# Editing a nanobody against a LytTR family regulator

The target was a LytTR family transcriptional regulator from Dyadobacter luteus, possibly a single domain of the full protein.

Target sequence: MGRTIFLSPDMITFMEGEGNYTYIYTTSGKKYLVSKTLKSLAMNLDSDFVRVHKSYLVNTKYVVERIEEERTLKMSCGKEVSISRRKMKEITGILDHADISATA

Starting nanobody: QVQLQESGGGLVQAGGSLRLSCVASGRTDGLVATVWFRQAPGKERKFVAAIAGSSTEYAESVKGRFTISRDNAKNTVHLQMNSLKPEDTAVYYCHSVDYLRRKAYWGKGTQVTVSS

The two are predicted to dock like this:
């Protein structure tokens, strides 16, 4: 008898940690609450998912805007996600690499 | 740049079927998800169905009646709408995300009208 929610990573835009619980946001704009930590969930996800804040794990495929002055990512589902100061250089590097590939 | 064009809308009687298409053109190599939304007059735009990779998701109000699918060879996403109800009357919009260009795109919409 399974106790896990089976959501495809392809449908996930980002995750928001709240103590021992995590909200998982999908491309539809819906969110799902699971009783697993953000750290635990991240161990089973590929490198497209990046921890940008103590509370946020984002799928970089669904970042549609960067608001650098506010250290904020806009996700395709309409939500905005904060980037911690310590992560800013790393996240900028990751997103700039993908943007360079796209801007032919 | 990506352009999205919906088609397949029209007037249909309750209980009938329509098949919507969302055709993507331009640089489509980065598209990862397509989502159908609908907007009834005077209402907010609402989620209908989504497809990303092999996964799909549906609004509860359309589960069992609508089916979303993708034809990658034609860069087209379809929404098969069966057992249509007057409550399904709306402008239907497709929305897609391009992860290589970091952009989201909207089509212009197609009208679906379901008469009783």

Numbering is sequential along each chain and follows no antibody scheme. All structures and outcomes here were computed, not measured.

The target's site ran from S8, D10 and M11, across the strand and loop residues between T26 and Y32, to the T60–V64 stretch, S76 and the helix bearing L95 and D99. Each design was compared with the reference, the best binder so far, and only improvements were carried forward.

## 1. A33->V

The A33->V form of the binder was predicted to grip the target less tightly. Both side chains, in CDR1, packed on target Y62. Valine's branch gained no new partner and may have crowded the interface.

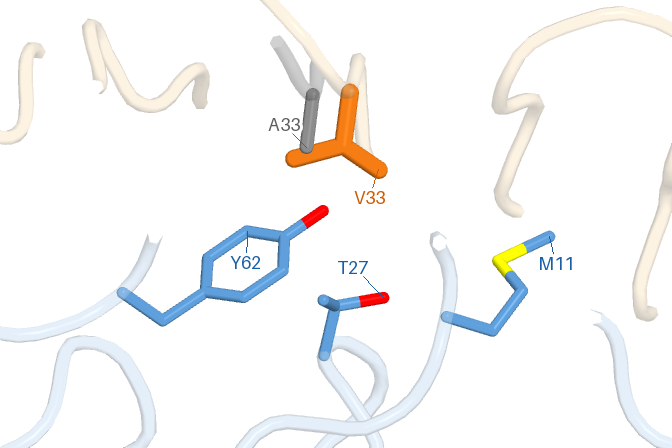
A33->V near target M11, T27 and Y62, with the old side chain gray, the new one orange and target residues blue. Here and below, any dashes link polar atoms that lie close in one sampled model; the discussion ignores those that don't recur across predictions.

## 2. Y99->G

Y99->G yielded a tighter binder in the prediction and became the reference. The CDR3 tyrosine had packed on target K61, which glycine only grazed, while binder R102 gained packing on target L95. Removing the ring may have let the loop settle closer to the helix.

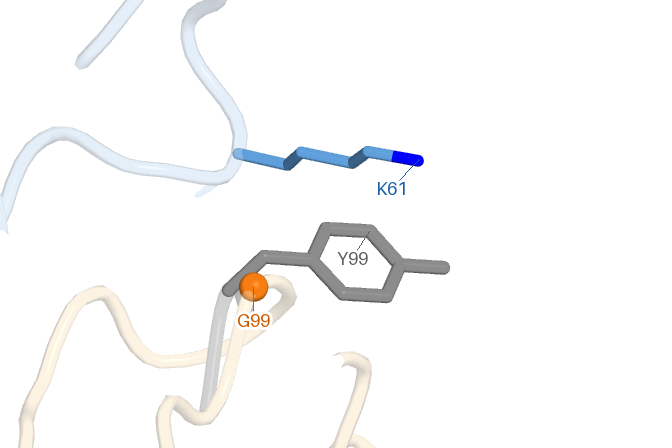
Y99->G beside target K61.

## 3. R27->G

The binder was changed by R27->G, with no net effect on predicted binding. Neither residue at this CDR1 position made lasting contact with the target.

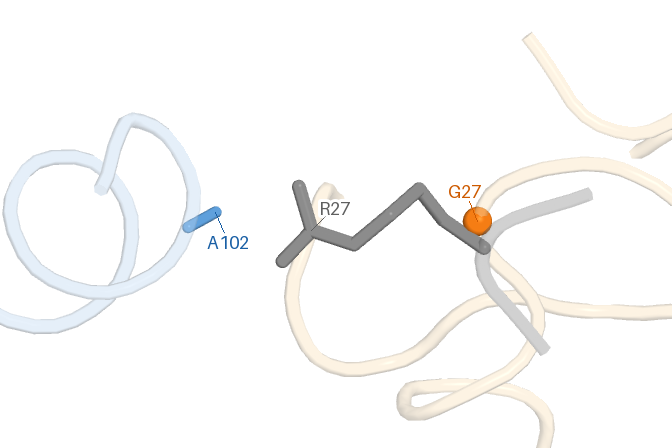
R27->G shown with target A102.

## 4. E57->S

The E57->S form was expected to grip far less tightly. The CDR2 glutamate had hydrogen-bonded to target T26, S28 and Y32, whereas serine merely packed on M11. Framework F47 also lost its packing on target K30. A short, neutral side chain probably could not replace the carboxylate among these hydroxyls.

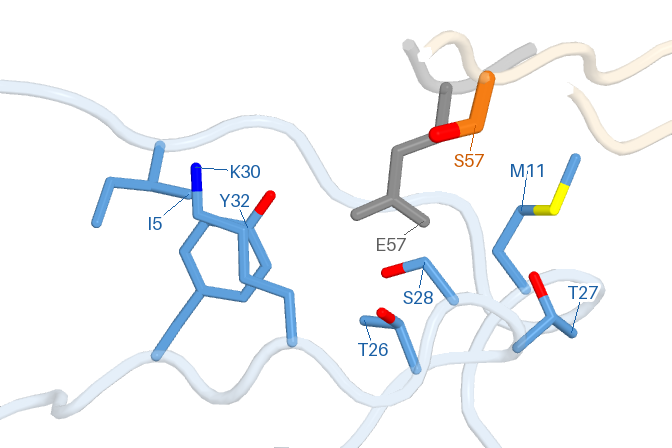
E57->S among target M11, T26, S28, K30 and Y32.

## 5. R102->Y

R102->Y gave a binder modelled as equivalent to the reference. In CDR3, tyrosine kept arginine's packing on target T60, V63 and L95 and added A98, but gave up the hydrogen bond to the T60 backbone and the salt bridge with D99.

Binder A104 gained packing on target V64, while binder V32, F47 and E57 lost contacts with target Y62, K30 and Y32, respectively. Gains and losses apparently cancelled.

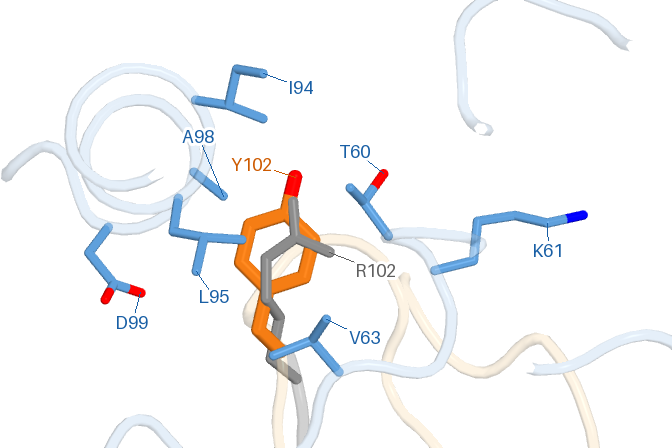
R102->Y among target T60, V63, L95, A98 and D99.

## 6. R101->W

After R101->W, predicted binding was severely impaired. This CDR3 arginine had no persistent target contact in the reference, and the tryptophan variant could not be placed reliably on the target. The bulky ring may have disturbed the loop, but the contacts offered no explanation.

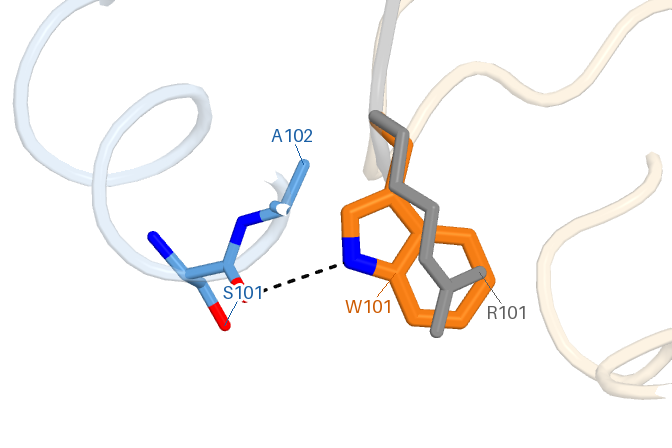
R101->W near target S101 and A102.

## 7. Y58->H

The Y58->H form was computed to grip about as tightly as the reference. Either ring only brushed target K30, so this CDR2 side chain seemed to contribute little.

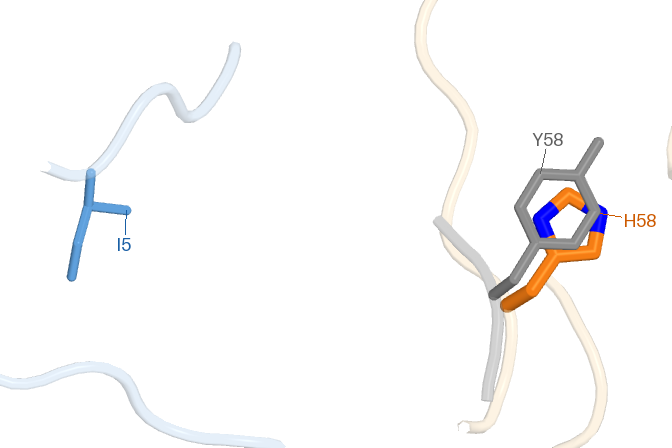
Y58->H shown with target I5.

## 8. A33->S

A33->S yielded a predicted match for the reference. Serine packed on target Y62 as alanine had. Being small and unbranched, it presumably fitted more easily than valine, though its hydroxyl brought no evident benefit.

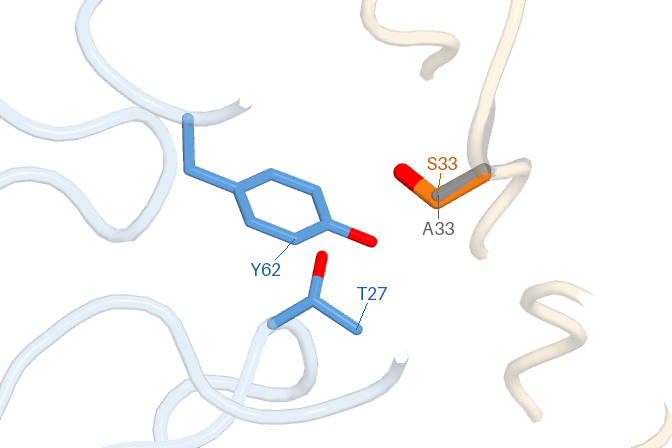
A33->S beside target T27 and Y62.

## 9. L100->I

The edit L100->I left computed binding essentially unchanged. The CDR3 leucine had skimmed target A98 and A102, and isoleucine packed on A102. Reshaping this hydrophobic contact at the rim seemed to matter little.

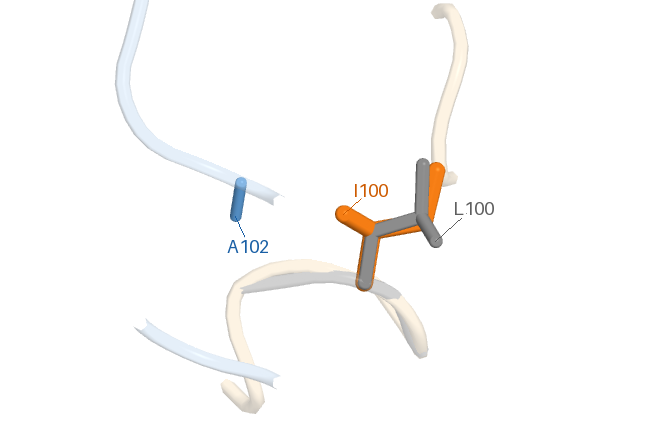
L100->I beside target A102.

## 10. R102->H

The R102->H form was predicted to grip more tightly and became the reference. Histidine kept the hydrogen bond to the target's T60 backbone and the packing on L95, and added a hydrogen bond to the V63 backbone. The D99 salt bridge and the packing on T60 and V63 were lost. Binder V32 gained packing on target K61, and binder A104 on target V64.

Tyrosine had also brought A104 onto V64 without improving the prediction, so histidine's advantage plausibly came from its ring nitrogens pairing with the backbone.

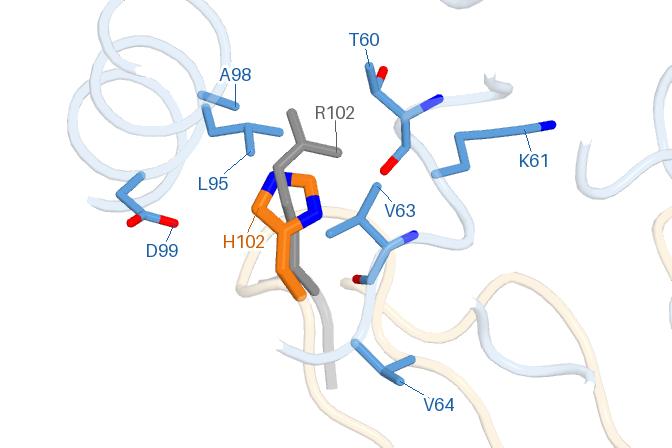
R102->H among target T60, V63, V64, L95 and D99.

## 11. V35->L

V35->L produced a tighter modelled binder, which took over as the reference. The CDR1 valine had hardly reached target T27, whereas the longer leucine packed on it. Closing that gap apparently outweighed the loss of a backbone hydrogen bond between binder Y58 and target K30.

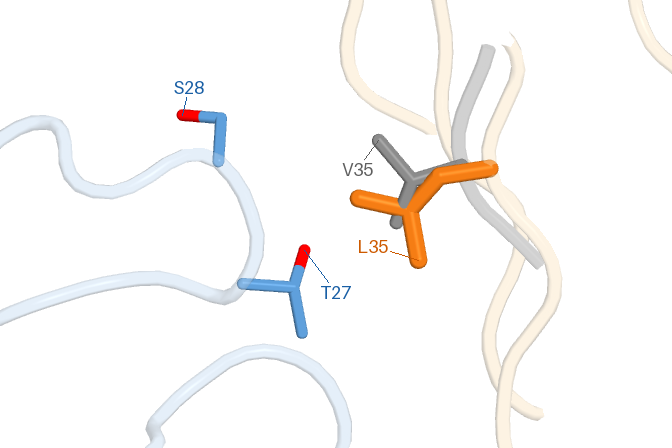
V35->L beside target T27 and S28.

## 12. A52->L

With A52->L, the computed result was a large impairment of binding. The CDR2 alanine had packed on target D10, while leucine lay against M11 and T27 instead. The extra bulk probably kept the loop from seating closely.

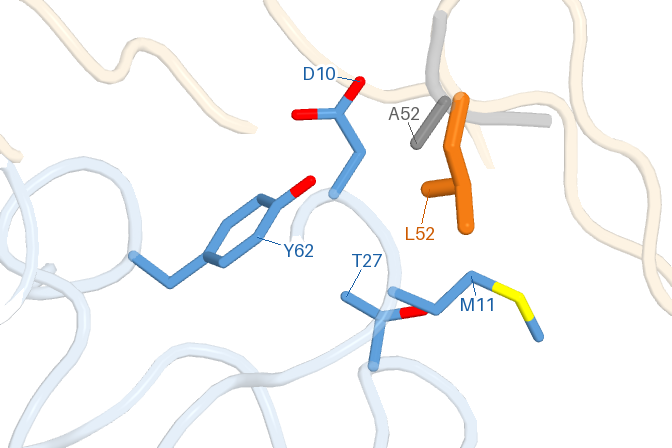
A52->L among target D10, M11, T27 and Y62.

## 13. E57->D

The E57->D form was expected to hold the target about as well as the reference. Aspartate lost the hydrogen bond to target T26 but kept the one to S28, and it packed on K30 and formed a salt bridge with it. Binder Y58 regained its backbone hydrogen bond to K30. Set beside serine, this suggested that the carboxylate mattered more than its exact reach.

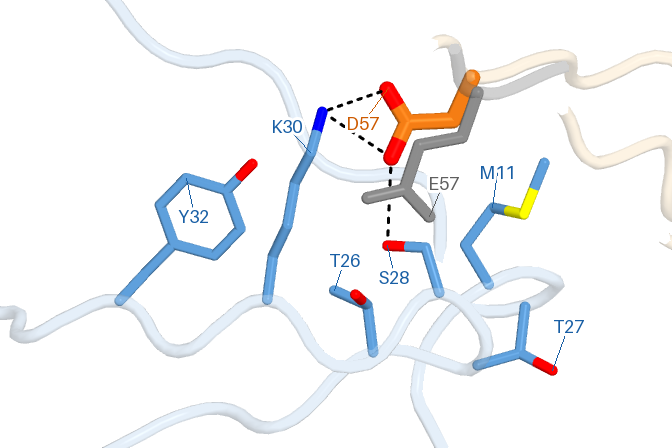
E57->D among target T26, S28, K30 and Y32.

## 14. A33->Y

A33->Y yielded a far looser binder in the prediction. Tyrosine still packed on target Y62, and also reached T27 and S76, hydrogen-bonding to the latter. Binder A52, V97 and R101 gained packing on target M11, V64 and A102, respectively.

However, binder V97 came off target Y62 and S76, and binder V32 off K61. The ring seemed to displace its neighbours, consistent with valine's poorer showing at this position.

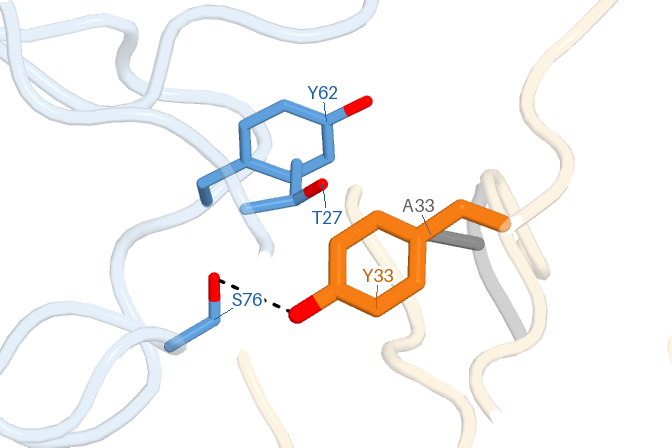
A33->Y among target T27, Y62 and S76.

## 15. A52->F

The binder was changed by A52->F, and predicted binding fell sharply. Phenylalanine kept the packing on target D10 and added M11 and T27, but binder S55 lost its packing on M11. Since leucine had fared badly without D10 and phenylalanine with it, bulk was the likelier common cause.

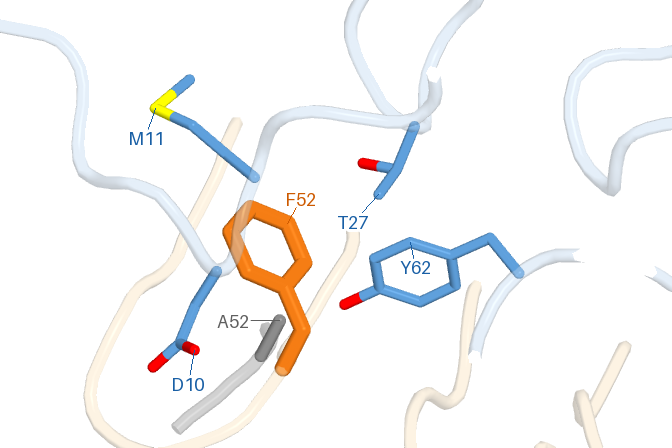
A52->F among target D10, M11, T27 and Y62.

## 16. R101->K

The R101->K form was modelled as gripping just as tightly as the reference. Both residues made only glancing contact with target D99. Lysine preserved a flexible, positively charged side chain, which may explain why it was tolerated where tryptophan was not.

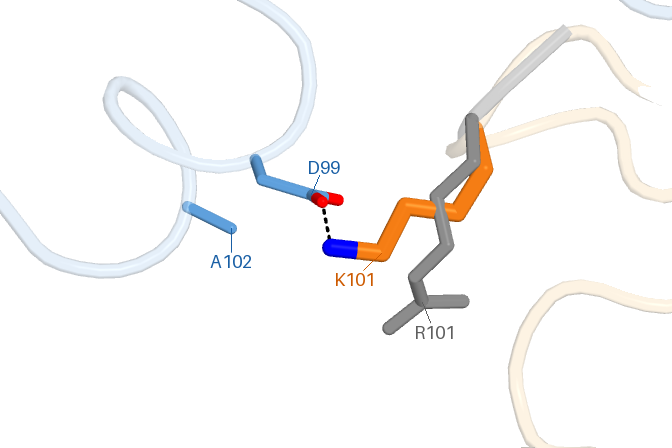
R101->K near target D99 and A102.

## What the target wanted from a binder

The best design carried V35->L, Y99->G and R102->H. It was predicted to bind far better than the starting nanobody, with a confidently modelled interface.

Final nanobody: QVQLQESGGGLVQAGGSLRLSCVASGRTDGLVATLWFRQAPGKERKFVAAIAGSSTEYAESVKGRFTISRDNAKNTVHLQMNSLKPEDTAVYYCHSVDGLRHKAYWGKGTQVTVSS

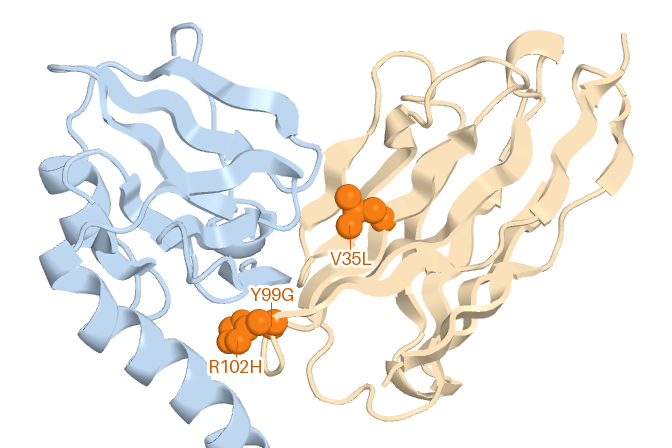
The final complex, with the target pale blue, the binder pale orange and side chains that differ from the start as orange spheres.

The predictions favored histidine at binder position 102, hydrogen-bonded to the target's T60 and V63 backbone and packed on L95, with no need for a salt bridge to D99. They also favored glycine over tyrosine at 99, leucine at 35 to reach target T27, and a carboxylate of either length at 57, near target S28.

Small side chains suited binder positions 33 and 52: alanine or serine against target Y62, and alanine against D10. The rest of the interface was never edited directly. It included binder V32 on target K61 and Y62, V97 on Y62 and S76, F47 on S28, S55 on S8 and M11, and A104 on V64.

Binder positions 27, 58 and 100 tolerated the edits tried, and 101 accepted lysine. The predictions argued against serine at 57, tryptophan at 101 and added bulk at 33 or 52, even when the larger side chain touched more of the target.